# Designing a minibinder against a Mycolicibacterium holo-ACP synthase

The target is the malonate decarboxylase-specific holo-ACP synthase from Mycolicibacterium, or possibly one domain of it.

Target sequence: MSTTYVPLTLGELVAHLRELGDAPVRGLSGNVHSHRAFYDRSATEPTDDVRNGAWLAEAYSAEIDTPLPGYGGGQYRVSADKVVYYARYGHDGPVIIGFERAADGVHELVLLDDRYRL

Starting binder: HLRAALELTVKLIRLIIGGVEEVSEVPKEDFEKISDAITEVEEAAEDDPEIAAEVEKIADEFFDAMQEAGGLPEEQKQKLLDAADKYEAIANQ

This is the structural model for those sequences.
């Protein structure tokens, strides 16, 4: 039996982070950049840092509507309604589908490489 | 595996980028093919640190050039076609 996973939009990511409040989250930088210059997506820079959910929610909220460059020299704006990728600048990467709380109480990302969907 | 991924990437860049007057003319679907091919190169190279570093640098240059304003389209195209030449050089090693 297969389960269909739904990638989080940036807005959904912010909402989940707000619900987490002071809880620690590993792997999120709070920064958004273009995802290989595509106009219909953005990415957040991967990190090993641990930061609380409320701080991350504010950092990502501040990125909404900021301009990013797209291919051909155009610009677009970070959208809360678009999927956010988990990828280094200039690189591809998975999408975020959720969080899991580890035994140490730190929330970890659940990632999905959307090129390998069944 | 690595050679095949490099050869596909070279072919796609030359066909798609070489086939337009300006980079802004590239359809999203064609740009996705190039991006996916570059990702396959990076995955195929991940176990060889020297090759991995080379293909990472080429990809950085390629996507930076794709984002340049289109004031001098032939220079922008040439930077993108130069990336194909660099991938081809690796394929021929």
């Amino acid at each position: 039996m297969s389960t269909t996973y739904v990638p989080l939009t940036l807005g959904e990511l912010v909402a989940h982070l707000r619900e987490l409040g002071d809880a620690p989250v590993r792997g999120l930088s709070g920064n958004v950049h273009s995802h290989r210059a595509f106009y219909d997506r953005s990415a957040t820079e991967p990190t090993d840092d641990v930061r609380n959910g409320a701080w991350l929610a504010e950092a990502y909220s501040a990125e909404i509507d900021t301009p990013l460059p797209g291919y051909g020299g155009g610009q677009y704006r970070v959208s809360a309604d678009k999927v956010v990728y988990y990828a280094r600048y200039g690189h591809d990467g998975p999408v975020i589908i959720g969080f899991e709380r580890a035994a140490d109480g730190v929330h970890e990302l659940v990632l999905l490489d959307d090129r390998y969907r069944l | 595996h690595l050679r095949a991924a490099l050869e596909l990437t070279v072919k796609l860049i030359r066909l798609i980028i070489g086939g337009v007057e300006e980079v802004s003319e590239v359809p999203k679907e064609d740009f996705e093919k190039i991006s996916d091919a570059i990702t396959e190169v990076e995955e195929a190279a991940e176990d060889d640190p020297e090759i991995a570093a080379e293909v990472e640098k080429i990809a950085d240059e390629f996507f930076d050039a794709m984002q340049e304003a289109g004031g001098l389209p032939e220079e922008q195209k040439q930077k993108l076609l130069d990336a194909a030449d660099k991938y081809e050089a690796i394929a021929n090693q």

Every structure and outcome here is computed, and none has been measured experimentally.

## 1. Positions 27, 32 and 40

Let's talk about glycine in place of the binder's Pro27, valine in place of Glu32 and methionine in place of Glu40. Predicted binding falls far below the reference, our best design so far, and the binder cannot be placed reliably. The glutamates form salt bridges with the target's Arg41 and Arg115, which neutral replacements cannot do, while Pro27 only grazes its Tyr71. We cannot apportion the blame.

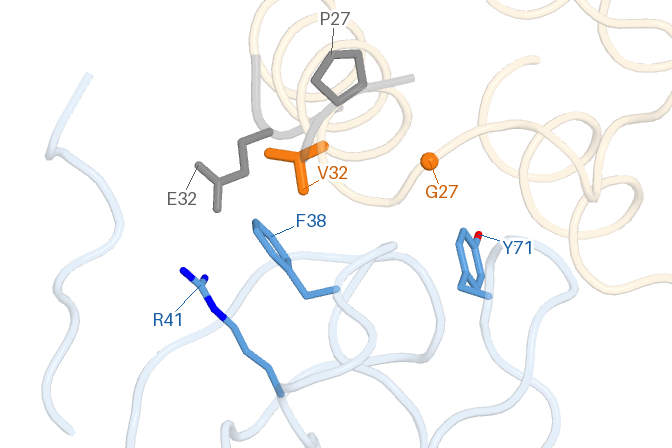
Binder Val32 and Gly27 with target Phe38, Arg41 and Tyr71, showing old side chains in gray, new ones in orange and target residues in blue. These views use one predicted model apiece and draw its polar contacts as dashes; the text follows the consensus of the predictions, so the two can differ.

## 2. Position 39

The variant with isoleucine in place of Thr39 is one to drop: it is predicted to bind far worse, with no dependable placement. Threonine hydrogen-bonds to the target's Arg36 and Asp92. Isoleucine is similarly branched but has no hydroxyl, probably leaving these charged groups short of a partner.

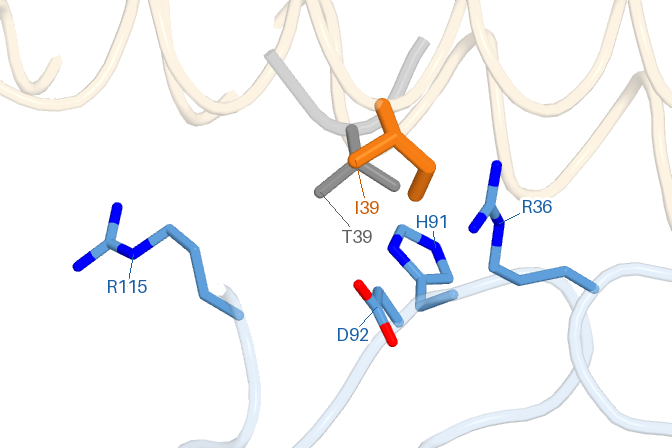
Isoleucine in place of binder Thr39, with target Arg36, His91, Asp92 and Arg115.

## 3. Position 42

With histidine in place of Glu42, the predicted outcome for target engagement is a loss, and the pose becomes uncertain. Glutamate pairs with the target's Arg36 and hydrogen-bonds to its His91. Histidine is never an anion under ordinary conditions, so the missing salt bridge is a likely cause.

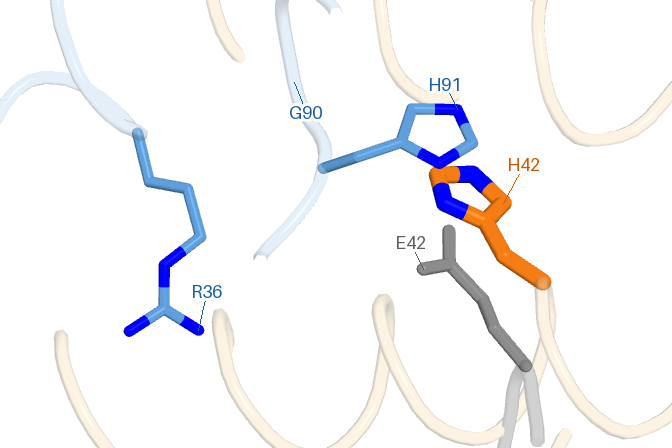
Histidine in place of binder Glu42, with target Arg36, Gly90 and His91.

## 4. Positions 40 and 42

Consider glycine in place of Glu40 and alanine in place of Glu42. Together they badly hurt predicted binding, leaving no trustworthy pose. The acids that pair with the target's Arg115 and Arg36 both disappear, and glycine may also loosen the binder's second helix.

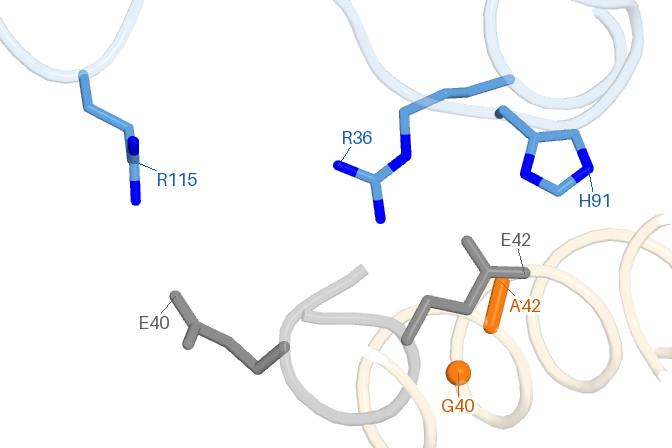
Binder Gly40 and Ala42, with target Arg36, His91 and Arg115.

## 5. Positions 31, 38 and 64

The design with leucine in place of Phe31, arginine in place of Ile38 and alanine in place of Asp64 is predicted to bind far worse, and its placement is unresolved. Phe31 rests against the target's Arg36, Ala37, Phe38 and Tyr71; Ile38 brushes that arginine; Asp64 hydrogen-bonds to target Tyr89. Reduced packing, repulsion between arginines or the lost bond could each contribute.

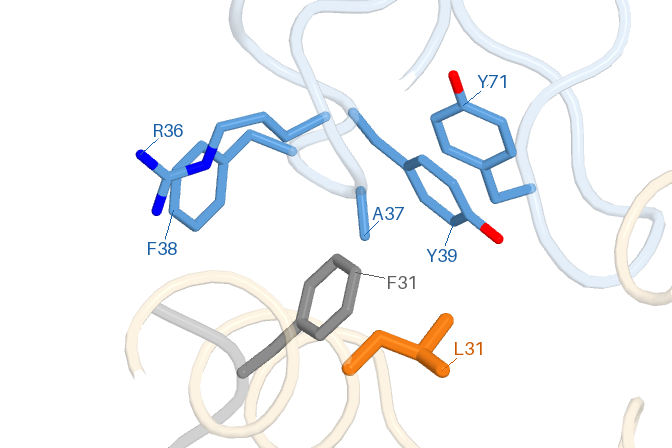
Leucine in place of binder Phe31, with target Arg36, Ala37, Phe38 and Tyr71.

## 6. Position 67

With glutamate in place of Gln67, the predicted outcome is an improvement, giving a new reference. Both residues hydrogen-bond to the target's Ser34 and Tyr89 and touch its Ala37 and Pro69. Glutamate also lies against Tyr89, and binder Val23 gains contact with target Gly72. A carboxylate may accept hydrogen bonds from these hydroxyls more strongly than an amide does.

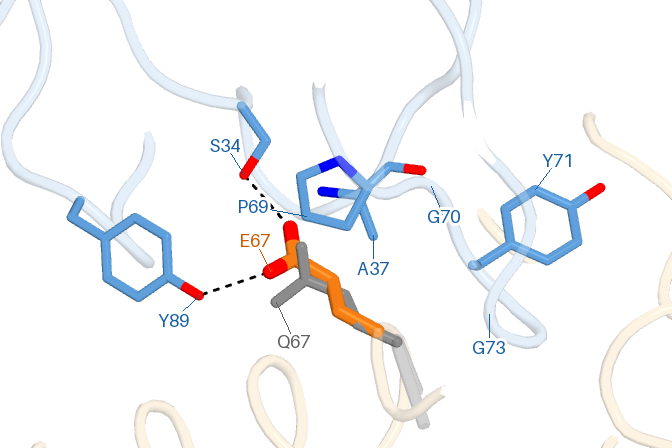
Glutamate in place of binder Gln67, with target Ser34, Ala37, Pro69 and Tyr89.

## 7. Position 76

Let's talk about isoleucine in place of Gln76. It sharply weakens predicted binding, and no credible pose emerges. The glutamine, in the fourth helix, only skims the target's Gly72, so the contacts do not explain a loss this large.

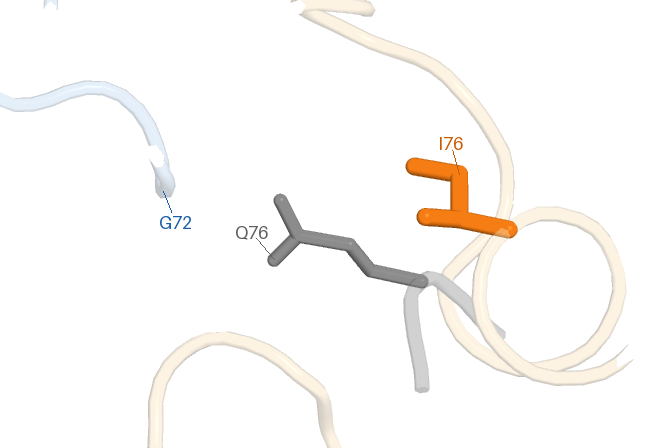
Isoleucine in place of binder Gln76, with target Gly72.

## 8. Position 69

The variant with glutamine in place of Ala69 is a keeper: it is predicted to bind better and becomes the reference. From its loop, alanine touches only the target's Gly73. Glutamine also reaches target Pro69 and hydrogen-bonds to the backbone of Gly74, a good fit for a glycine-rich stretch with accessible backbone. This apparently outweighs losing binder Glu67's contact with target Ala37 and binder Glu68's backbone bond to target Gly73.

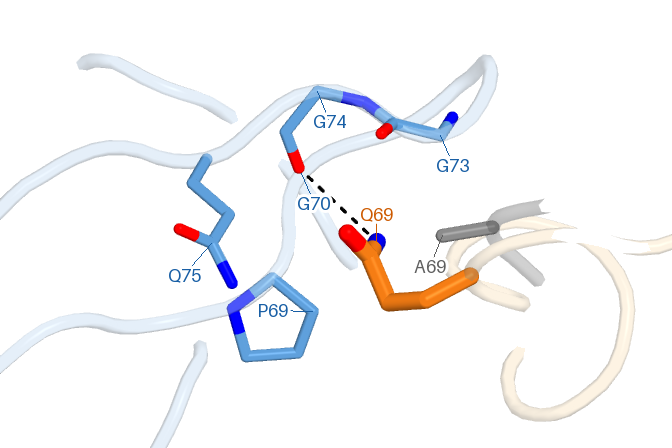
Glutamine in place of binder Ala69, with target Pro69, Gly73 and Gly74.

## 9. Position 63

With tryptophan in place of Phe63, the predicted outcome is a heavy loss, without a reliable pose. Phenylalanine, on the third helix, sits against the target's Arg36 and Gly90. The larger indole ring may not fit there.

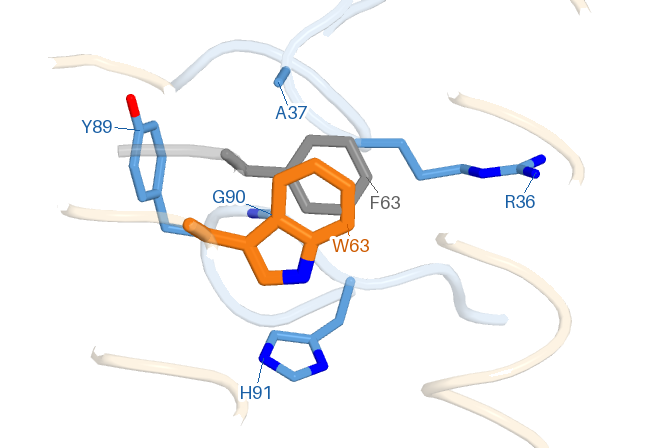
Tryptophan in place of binder Phe63, with target Arg36, Tyr89 and Gly90.

## 10. Positions 31 and 33

Consider methionine in place of Phe31 and glutamate in place of Lys33. They help predicted binding, and both carry forward. Methionine keeps phenylalanine's contacts with the target's Phe38 and Tyr71, while neither residue at 33 touches the target consistently. Binder Glu67 regains target Ala37, but binder Glu42, Phe63 and Asp64 lose contacts with target His91, Gly90 and Tyr89, respectively. These shifts do not explain the gain, and neither mutation can claim it alone.

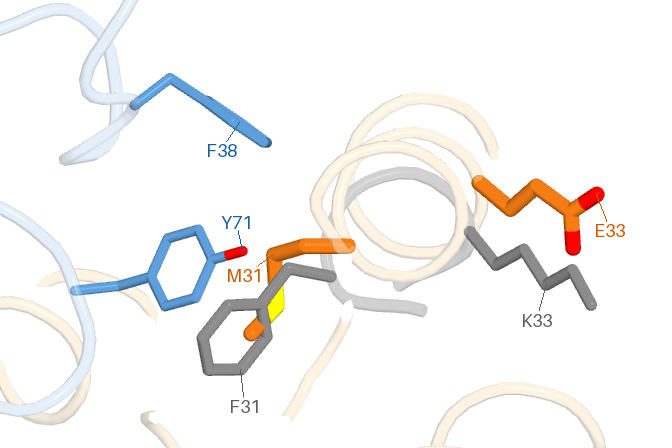
Binder Met31 and Glu33, with target Phe38 and Tyr71.

## 11. Position 69

The variant with tyrosine in place of Gln69 is predicted to bind worse, so we drop it. Tyrosine lies along the target's Gly73, Gly74 and Gln75 and hydrogen-bonds to Gln75, but gives up the bond to Gly74's backbone. That backbone bond seems worth more than broader contact.

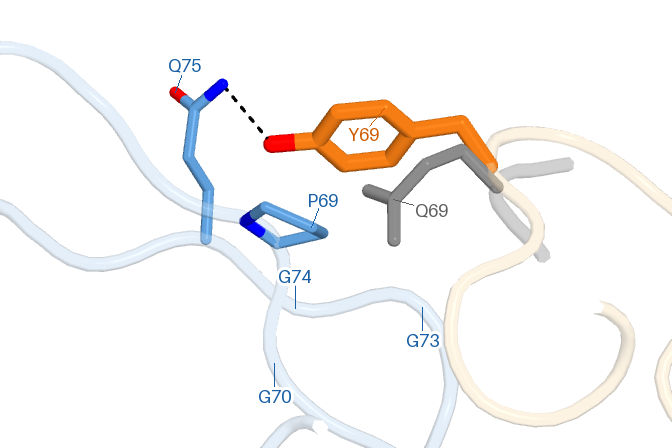
Tyrosine in place of binder Gln69, with target Gly73, Gly74 and Gln75.

## 12. Positions 42, 43 and 56

With arginine in place of Glu42, proline in place of Glu43 and aspartate in place of Glu56, the predicted outcome is a large loss. Their salt bridges to the target's Arg36, Arg115 and Arg88 all vanish. The shorter aspartate still touches target His91, and proline probably distorts the second helix. Binder Asp36 now pairs with target Arg36, but binder Lys28 loses target Asp40 and binder Met31 loses target Phe38.

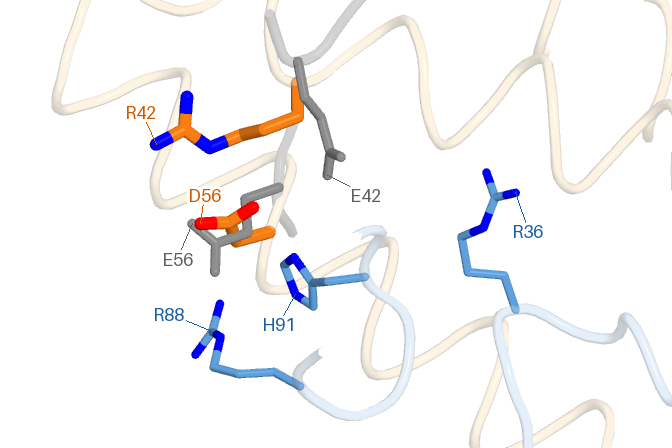
Binder Asp56 and Arg42, with target Arg36, Arg88 and His91.

## 13. Positions 28, 31 and 42

Let's talk about tyrosine in place of Lys28, isoleucine in place of Met31 and isoleucine in place of Glu42. They greatly hurt predicted binding, leaving the pose in doubt. The new residues cannot keep Lys28's salt bridge to the target's Asp40 or Glu42's to its Arg36. Branched isoleucine may also fit less well than methionine against target Phe38 and Tyr71.

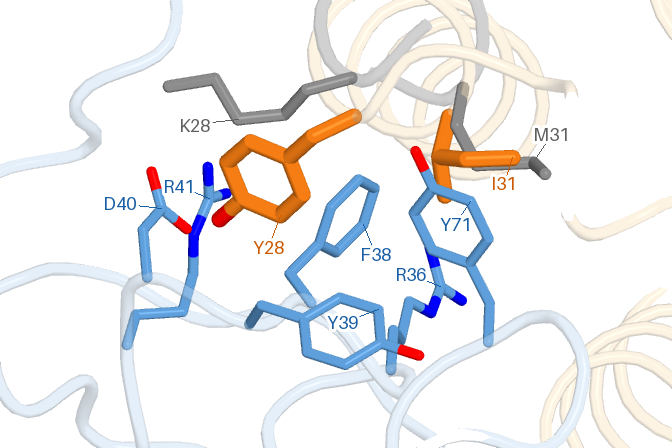
Binder Tyr28 and Ile31 overlaid on the earlier design's pose, with target Phe38, Asp40, Arg41 and Tyr71.

## 14. Positions 23, 35 and 56

The design with methionine in place of Val23, tryptophan in place of Ser35 and glutamine in place of Glu56 is another discard, predicted to bind far worse and lacking a firm placement. Val23 touches the target's Gly72, and little Ser35 hydrogen-bonds to its Arg36 beside Phe38. Tryptophan could crowd that spot, while glutamine forfeits the salt bridge to target Arg88.

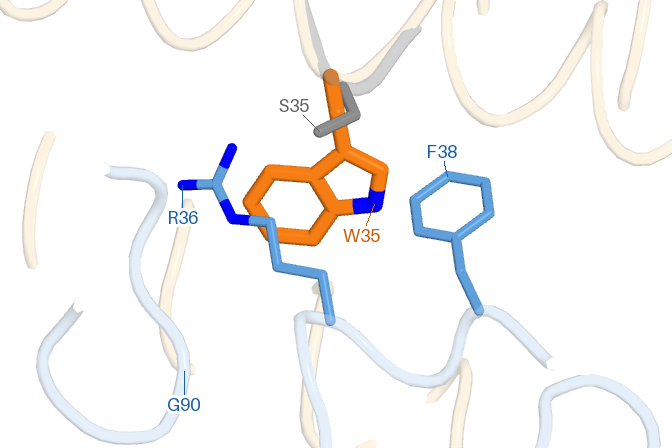
Tryptophan in place of binder Ser35, overlaid on the earlier design's pose, with target Arg36, Phe38 and Gly90.

## 15. Position 67

With valine in place of Glu67, the predicted outcome is a steep loss. Valine touches the target's Tyr89 and Gly90, but the hydrogen bonds to Ser34 and Tyr89 and the contacts with Ala37 and Pro69 are gone. It seems too short and too nonpolar for this site.

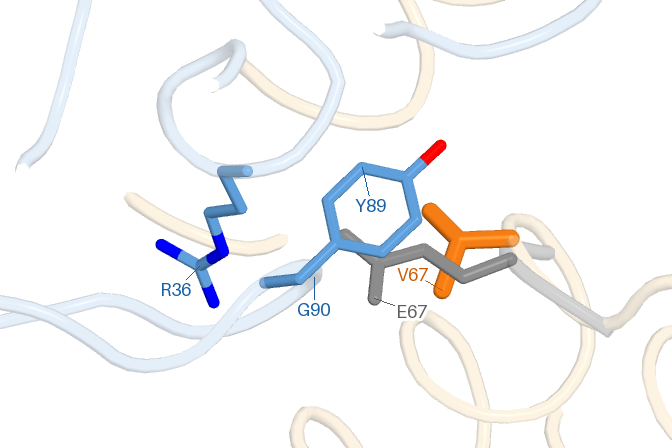
Valine in place of binder Glu67, with the old binder overlaid on the new pose, beside target Arg36, Tyr89 and Gly90.

## 16. Positions 15, 59 and 80

Consider glutamate in place of Leu15, leucine in place of Ala59 and valine in place of Leu80. They help predicted binding, and all join the reference. Alanine hardly reaches the target's Arg36, whereas leucine settles against its Gly90 and His91. Binder Val23, Ile38 and Phe63 also gain contacts, though Lys28 loses its backbone bond to target Tyr71. Positions 15 and 80 have no lasting target contact, making Leu59 a plausible but unproven source of the gain.

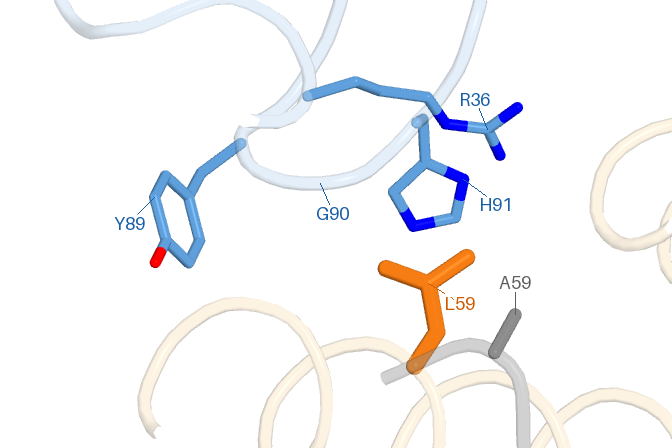
Leucine in place of binder Ala59, with target Arg36, Gly90 and His91.

## 17. Position 67

The variant with methionine in place of Glu67 is predicted to bind worse and is set aside. Methionine still lies against the target's Ala37, Pro69 and Tyr89, and adds Gly70, but loses the hydrogen bonds to Ser34, Tyr89 and Ala37's backbone. Its reach may explain why the loss is milder than with valine, yet packing apparently cannot replace polar bonds here.

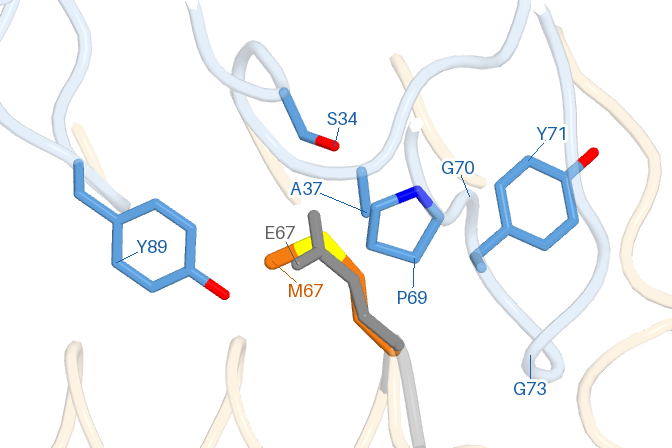
Methionine in place of binder Glu67, with target Ser34, Ala37, Pro69, Gly70 and Tyr89.

## What this target wants

Design 16 is the best overall, with a confidently modelled interface and far better predicted binding than the start. It carries Glu15, Met31, Glu33, Leu59, Glu67, Gln69 and Val80.

Final binder: HLRAALELTVKLIREIIGGVEEVSEVPKEDMEEISDAITEVEEAAEDDPEIAAEVEKILDEFFDAMEEQGGLPEEQKQKVLDAADKYEAIANQ

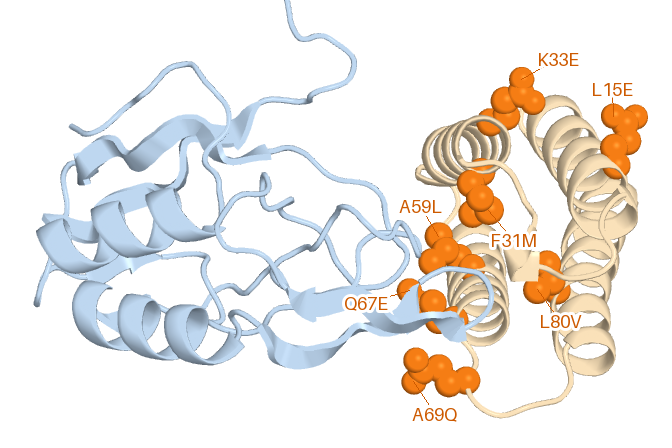
The final complex, with the target in pale blue, the binder in pale orange and side chains that differ from the start as orange spheres.

The predictions favor a binder that meets the target's arginines with acids: Glu32 for Arg41, Glu40 and Glu43 for Arg115, Glu42 for Arg36, and Glu56 for Arg88. Of these, only position 42 is tested alone. Binder Lys28 supplies the opposite charge for target Asp40.

They also favor well-placed polar side chains. Binder Ser35 and Thr39 hydrogen-bond to target Arg36, with Thr39 also engaging Asp92. Position 67 does best with glutamate, facing target Ser34 and Tyr89, and position 69 with glutamine, reaching the glycine-rich backbone.

Hydrophobic residues of suitable size complete the modelled interface: binder Met31 against target Phe38 and Tyr71, Leu59 against Gly90 and His91, and Phe63 between Arg36 and Tyr89. The predictions argue against stripping the acids, putting nonpolar residues at binder position 39 or 67, or using tryptophan at 63, tyrosine at 69 or isoleucine at 76.